The target is 8-oxo-dGTP diphosphatase from Novosphingobium.

Target sequence: MILPVVAVALLREDGHILMQRRPEGKQHGGLWEFPGGKIDPGEGPIEAALREMDEELGVGLEARALMPVSFAHSDEVHSDERHRVLLLLYMARAWSGDPVAREGQQFAWVAPDALPDLDMPPLDIPLVRDLLRWIGAGATQGK

Starting minibinder: MVEELVKALKSHLEVLKKSDDPEEQYRKVSILIEFVDSFIEKYKVDSKALKELLKELKDFKKEVRKKI

The predicted pose of the binder on its target:
């Protein structure tokens, strides 16, 4: 079975992207990833993205602020169940509240140039590439 | 809800269609097809919207295959 998950790239006005690092001992502990999570029963992907940003970071998003960026697929196996993952990545340029780590994670605002250098789960690597292409297309059409 | 899932997957398909890499498009649309098939099988869903999405995905896959 393929498990759908959502993640959000919060893009600050200076171009920095919020990345988070799970505590050691969690799946992908010590690795940097986009904030996000599983879609709950009865919930759509957009609703899940809004909920996860509030739960993880205390950030208030509106559905209209979410833009689809890319998606990626993983063959990763979770210890309790063997799941493949489909990760739907969105980005947002506007939200309310200042991020606060609400689940014991670290987070950092990372410059686009530094994103590829982060230690990331395999699933997030192609998503970073796609995000940077998306941002570059919107910012520097003449390059 | 199935309708919201279909809308979300369609929105990501539209982004994929703008890619300039047909091999990536072929690989990624195949992932979406597999997901939709898996979802239908797991939940035994009889949804016109999902069936229409699956057809759209398969049609796009055929078009992309011509470019590889």
């Amino acid at each position: 079975m393929i498990l759908p998950v959502v993640a959000v790239a919060l893009l600050r006005e200076d171009g920095h992207i919020l990345m988070q690092r799970r505590p050691e001992g969690k799946q992908h502990g010590g690795l940097w990833e986009f904030p996000g999570g599983k879609i709950d029963p009865g919930e759509g992907p957009i609703e899940a993205a809004l909920r996860e940003m509030d739960e993880e970071l205390g950030v208030g998003l509106e559905a209209r602020a979410l833009m689809p960026v890319s998606f990626a697929h993983s063959d990763e196996v979770h210890s309790d169940e063997r799941h493949r993952v489909l990760l739907l990545l969105y980005m947002a340029r506007a939200w309310s509240g200042d991020p606060v780590a609400r689940e014991g994670q670290q987070f950092a605002w990372v410059a686009p140039d530094a994103l590829p250098d982060l230690d990331m789960p395999p699933l997030d690597i192609p998503l970073v590439r796609d995000l940077l292409r998306w941002i570059g297309a919107g910012a520097t059409q003449g390059k | 809800m199935v309708e919201e899932l279909v809308k979300a997957l369609k929105s990501h398909l539209e982004v994929l269609k703008k890619s300039d890499d047909p091999e990536e498009q072929y690989r990624k649309v195949s992932i979406l097809i597999e997901f939709v098939d898996s979802f239908i099988e797991k939940y035994k869903v009889d949804s016109k919207a999902l069936k229409e999405l699956l057809k759209e995905l398969k049609d796009f896959k055929k078009e992309v295959r011509k470019k590889i």

Every structure and every effect described here comes from computation, with no experimental measurement behind it.

We begin with S11->A, in the binder's first helix, and the mutant ranks about the same as the starting design. Serine rests against the target's P68, whereas alanine only grazes it. That small contact appears to be dispensable, and the starting design remains the running best.

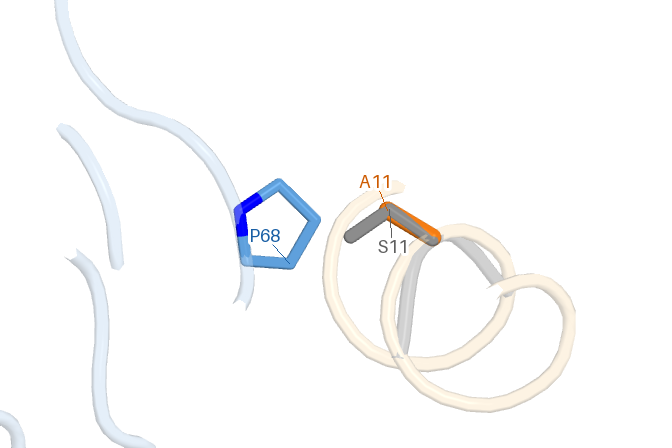
S11->A beside the target's P68, with the old side chain in gray, the new one in orange and target residues in blue, as in all the close-ups. The close-ups each come from a single predicted structure, whose polar contacts are dashed; the description keeps to bonds found in a majority of the models.

Next is K42->E, in the second helix, and the predicted effect is positive. Lysine lies against the target's M1, and so does glutamate. Reversing the charge might suit the local electrostatics, but the contacts themselves don't explain the gain. We carry E42 forward in the running best.

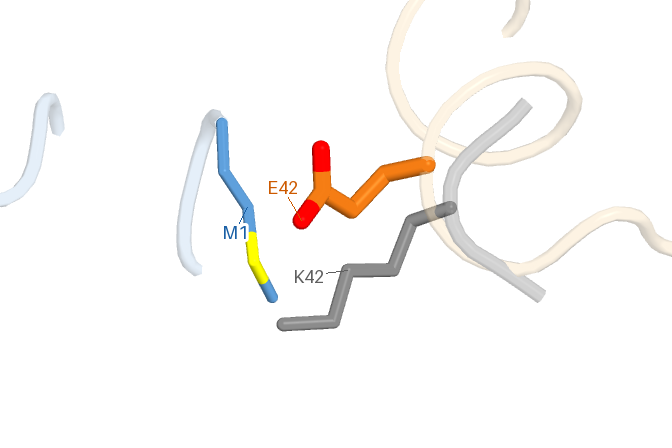
K42->E with the target's M1.

With F35->I, also in the second helix, the modelled interaction gets weaker. Phenylalanine covers the target's I2, P4 and L86. Isoleucine keeps I2 and L86 and reaches H73, but gives up P4. Elsewhere, the binder's L9 loses touch with the target's L88, and its E34 with I2. A smaller, branched side chain probably fills this hydrophobic patch less well than a broad ring, so F35 stays.

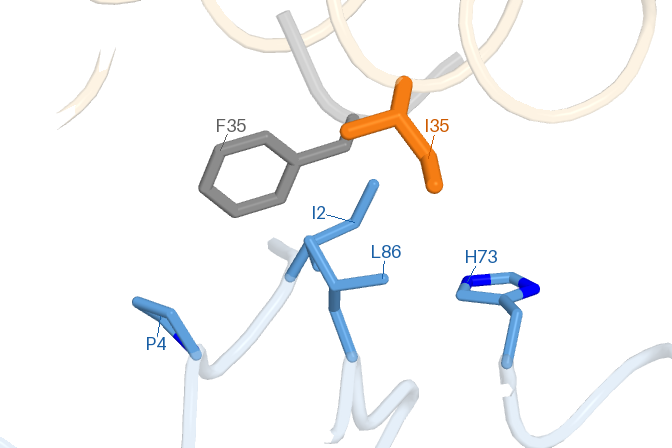
F35->I among the target's I2, P4, H73 and L86.

One position back, E34->D makes no real difference to the ranking. Glutamate leans on the target's I2 and forms a salt bridge with R84, while the shorter aspartate holds no lasting contact. Meanwhile the binder's E4 meets the target's G44, and its Y43 hydrogen bonds to the backbone of I2. Either these compensate or the salt bridge is worth little. We keep E34.

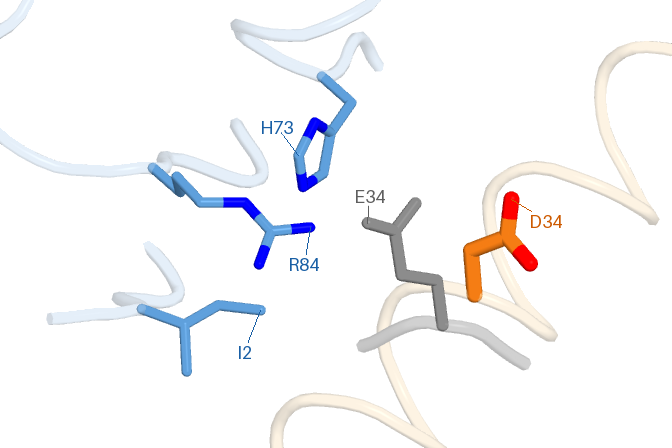
E34->D near the target's I2, H73 and R84.

Now take K28->F, in the second helix, which is predicted to impair binding severely. Lysine lies along the target's F71, hydrogen bonds to S70 and the F71 backbone, and forms a salt bridge with D130. Phenylalanine can make none of those polar bonds. The binder adopts a different pose, with the new ring against the target's I2, L3, P4 and L86, which suggests that the lysine helps fix its orientation.

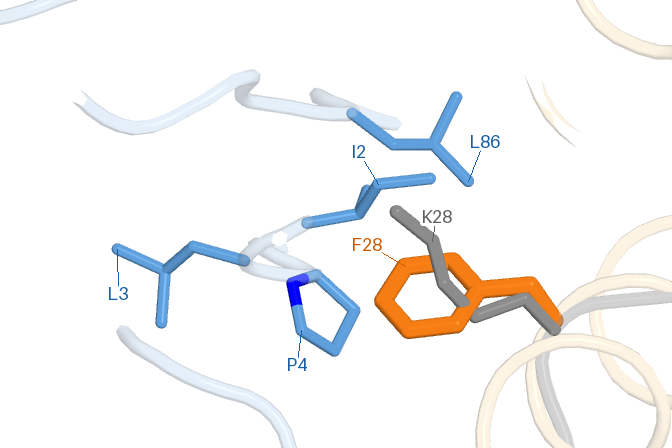
K28->F with the target's I2, L3, P4 and L86, the old binder superimposed on the new pose.

Back in the first helix, L9->K ranks far worse than the running best. Leucine makes a hydrophobic contact with the target's L88. With lysine there, the binder cannot be placed reliably, so we have no new contacts to interpret. A plausible cause is the cost of putting a charge in nonpolar surroundings.

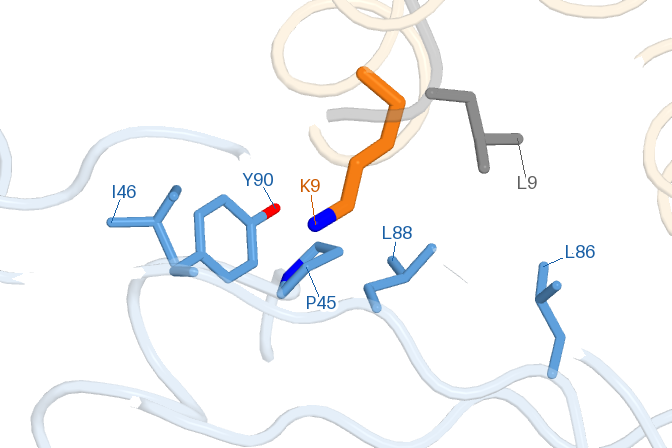
L9->K superimposed on the earlier design's pose, with the target's P45, I46, L86, L88 and Y90.

For L9->Q, the predicted effect is strongly negative as well. The leucine that meets the target's L88 is again removed, and again the binder's placement is uncertain. Glutamine is neutral, so charge cannot be the whole story. This position seems to need a hydrophobic side chain, whether for the interface or for the binder's own fold, and we keep L9.

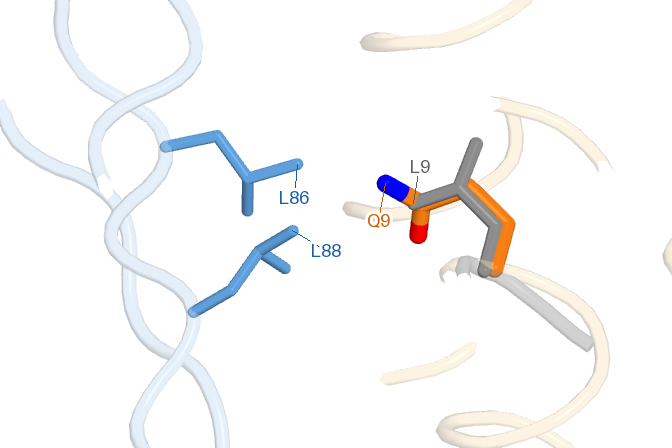
L9->Q superimposed on the earlier design's pose, with the target's L86 and L88.

A turn earlier in that helix, L5->W is predicted to improve binding. Leucine only brushes the target's P45. Tryptophan spreads over P4, I39, P45 and L88, and hydrogen bonds to the backbone of E43. The indole probably suits this spot because it offers a large nonpolar face together with an NH donor. The binder's L9 loses its contact with L88, so that contact alone is unlikely to explain the earlier need for leucine. W5 joins E42 in the running best.

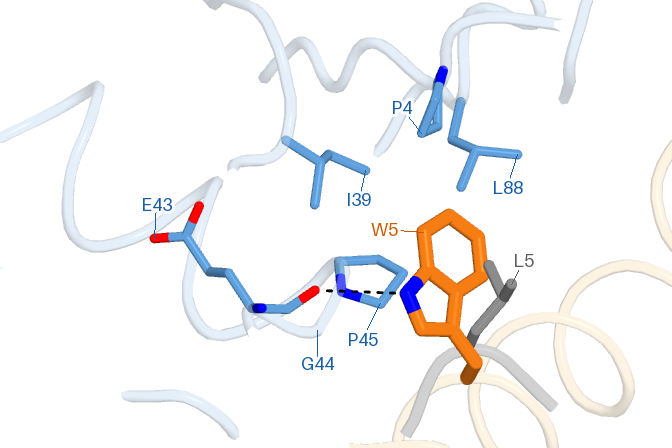
L5->W among the target's P4, I39, E43, G44, P45 and L88.

Moving to the third helix, R65->K leaves the ranking essentially unchanged. Neither side chain makes a persistent contact with the target, and the positive charge is preserved. The binder's M1 picks up a contact with the target's E43, to no evident benefit, and the change is not kept.

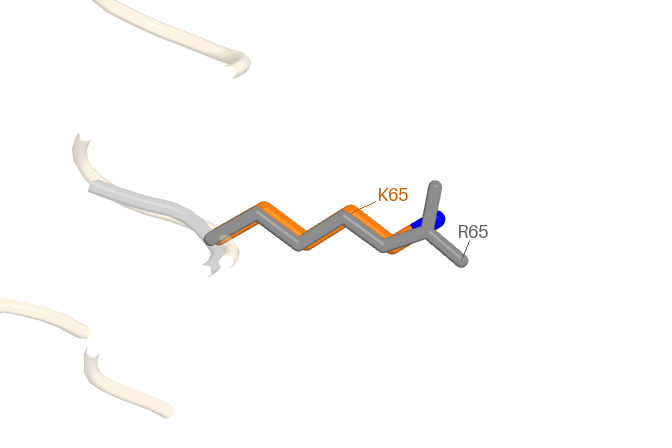
R65->K, with no target residue near enough to be drawn.

With S38->Q, in the second helix, the modelled interaction holds about steady. Both residues touch the target's I2 and hydrogen bond to its backbone, and glutamine also reaches the target's M1. Elsewhere, the binder's M1 and L16 gain contacts with the target's E43 and F71, respectively. But the binder's W5 loses L88, its I31 loses F71, and its E24 loses a salt bridge with R133. The gains and losses may cancel, and we stay with serine.

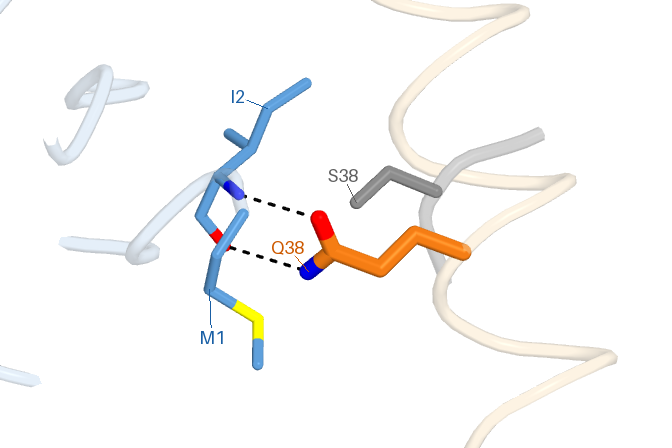
S38->Q beside the target's M1 and I2.

What about H12->F, in the first helix? The predicted effect is neutral. Histidine sits among the target's P68, F71, L88 and Y90, and hydrogen bonds to Y90. Phenylalanine gives up that bond but keeps those neighbors and adds S70 and L89, while the binder's E24 loses its bridge to R133. The extra nonpolar contact may make up for the lost polar ones. H12 remains in the running best.

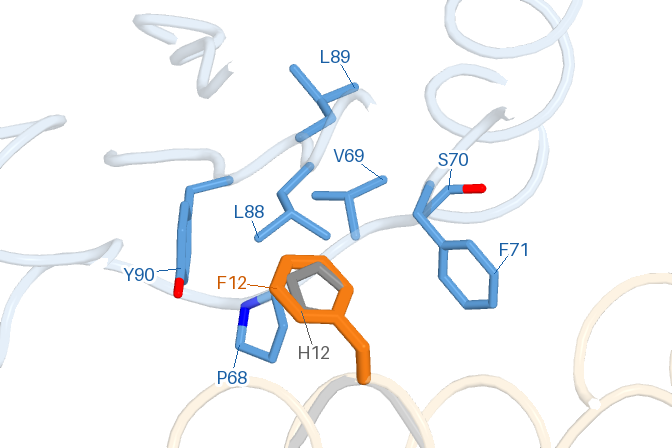
H12->F among the target's P68, V69, S70, F71, L88, L89 and Y90.

A turn further on, V15->I ranks worse. Valine and isoleucine both rest on the target's P68, so the contacts offer no clear explanation. Perhaps there is little room for the extra carbon. We keep valine.

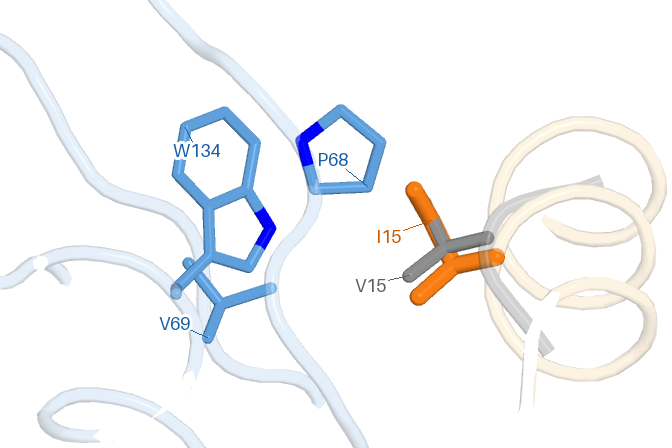
V15->I with the target's P68, V69 and W134.

Next door, L16->E has no appreciable predicted effect. In the running best, leucine only skims the target's F71, and glutamate makes fuller contact with it. The binder's E24 also switches its salt bridge from the target's R133 to R129. Position 16 seems peripheral enough to accept a charge, but nothing is gained and leucine stays.

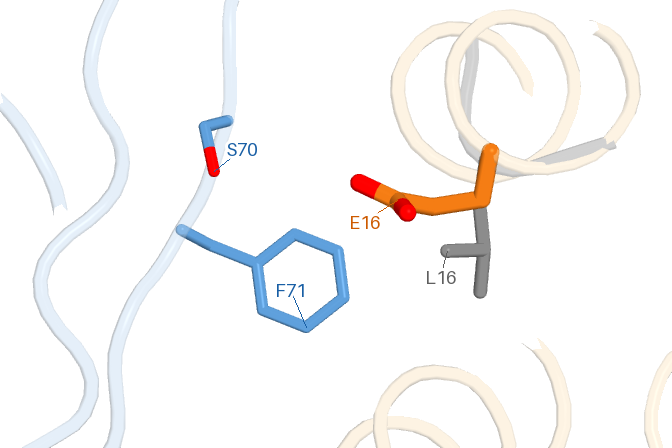
L16->E beside the target's S70 and F71.

We return to position 12 with H12->W, and the modelled interaction gets much weaker. Tryptophan retains histidine's contacts with the target's P68, F71, L88 and Y90, including the hydrogen bond to Y90, and adds V69, S70 and L89. On contacts alone, you might expect a gain. Since phenylalanine is tolerated, a reasonable inference is that the double ring is too bulky for this site.

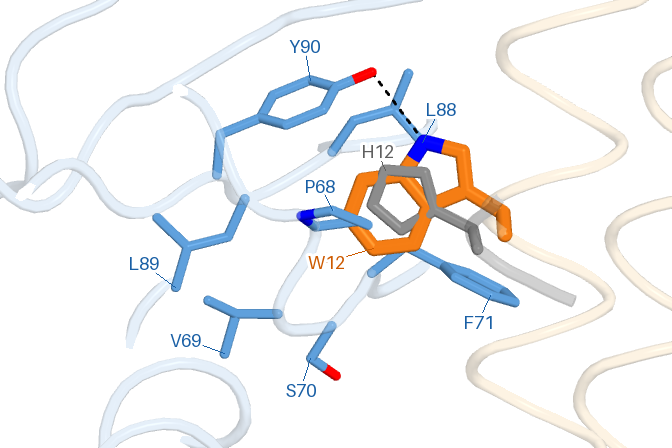
H12->W among the target's P68, V69, S70, F71, L88, L89 and Y90.

The charge reversal K28->E is predicted to impair binding greatly. Glutamate still lies against the target's F71, but the hydrogen bonds to S70 and the F71 backbone are gone, as is the salt bridge with D130, whose charge it now shares. Taken with the phenylalanine mutant, this points to a need for lysine's positively charged, hydrogen-donating tip. K28 stays.

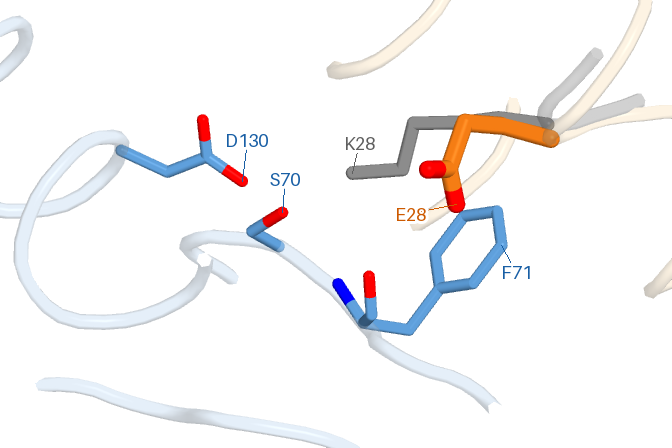
K28->E with the target's S70, F71 and D130.

Here is S11->A again, now in a binder carrying W5 and E42, and it ranks level with the running best. As before, serine's contact with the target's P68 fades to a light touch with alanine. The hydroxyl appears to matter little in either setting, and the change is not adopted.

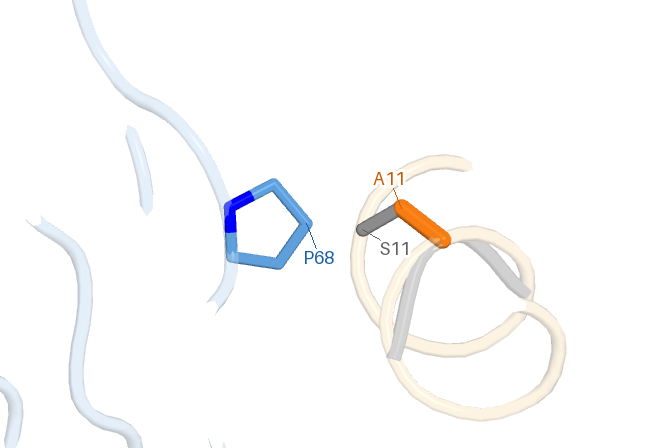
S11->A next to the target's P68.

For A8->R, in the first helix, the predicted effect is sharply negative. Alanine fits against the target's P45. With arginine the binder takes up another pose, in which the new side chain contacts the target's F71, hydrogen bonds to its backbone and forms a salt bridge with E76. Those interactions look attractive, but they replace the original arrangement, which probably has no space for a long, charged residue. We keep alanine.

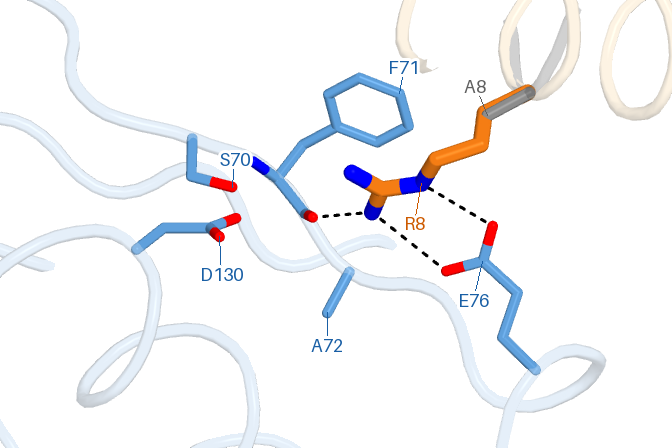
A8->R with the target's S70, F71, A72, E76 and D130, the old binder superimposed on the new pose.

Back in the second helix, E34->S ranks much like the running best. Glutamate's salt bridge with the target's R84 disappears, and serine makes only glancing contact with I2. No compensating contact turns up this time, which suggests that the bridge contributes little. The running best is unchanged.

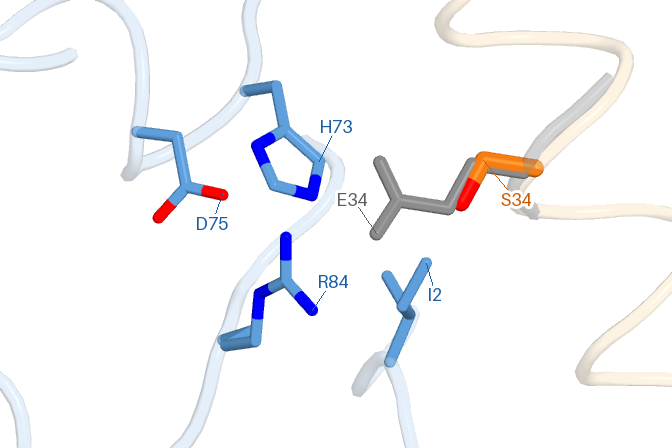
E34->S near the target's I2, H73, D75 and R84.

With E34->Q, the modelled interaction is neither stronger nor weaker to any real degree. Glutamine has glutamate's length without its charge, and it trades the salt bridge and the firm I2 contact for faint contacts with the target's I2, H73 and R84. Aspartate, serine and glutamine thus all point to a tolerant position, and E34 stays.

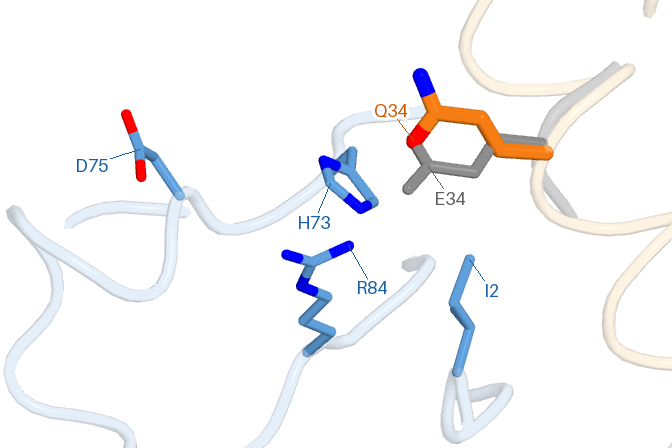
E34->Q near the target's I2, H73, D75 and R84.

The best design overall is therefore L5->W + K42->E. It ranks better than the starting design, and its interface is predicted with confidence.

Final sequence: MVEEWVKALKSHLEVLKKSDDPEEQYRKVSILIEFVDSFIEEYKVDSKALKELLKELKDFKKEVRKKI

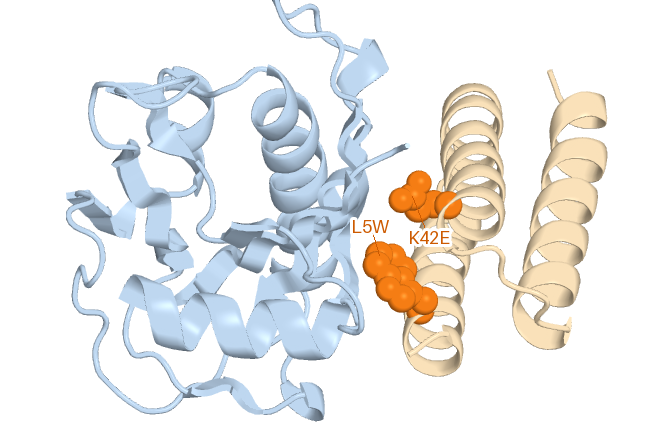
The whole final complex, with the target in pale blue, the binder in pale orange and the side chains that differ from the start as orange spheres.

So what does this target want from a binder? The predictions favor well-fitted hydrophobic contact from the first two helices, held in place by a lysine. In the first helix, that means tryptophan at position 5 to cover the target's P4, I39, P45 and L88, a small alanine at 8 against P45, and a hydrophobic leucine at 9. Position 12 takes a single ring, histidine or phenylalanine, among the target's P68, F71, L88 and Y90, and position 15 does best with valine against P68.

In the second helix, they favor lysine at 28 to engage the target's S70, F71 backbone and D130, and phenylalanine at 35 over I2, P4 and L86. Glutamate is preferred to lysine at 42, for reasons that remain unclear. Binder positions 11, 16, 34, 38 and 65 tolerate the changes tried. What the predictions disfavor is extra bulk at 8, 12 or 15, a polar residue at 9, the loss of lysine at 28, and trading the ring at 35 for isoleucine.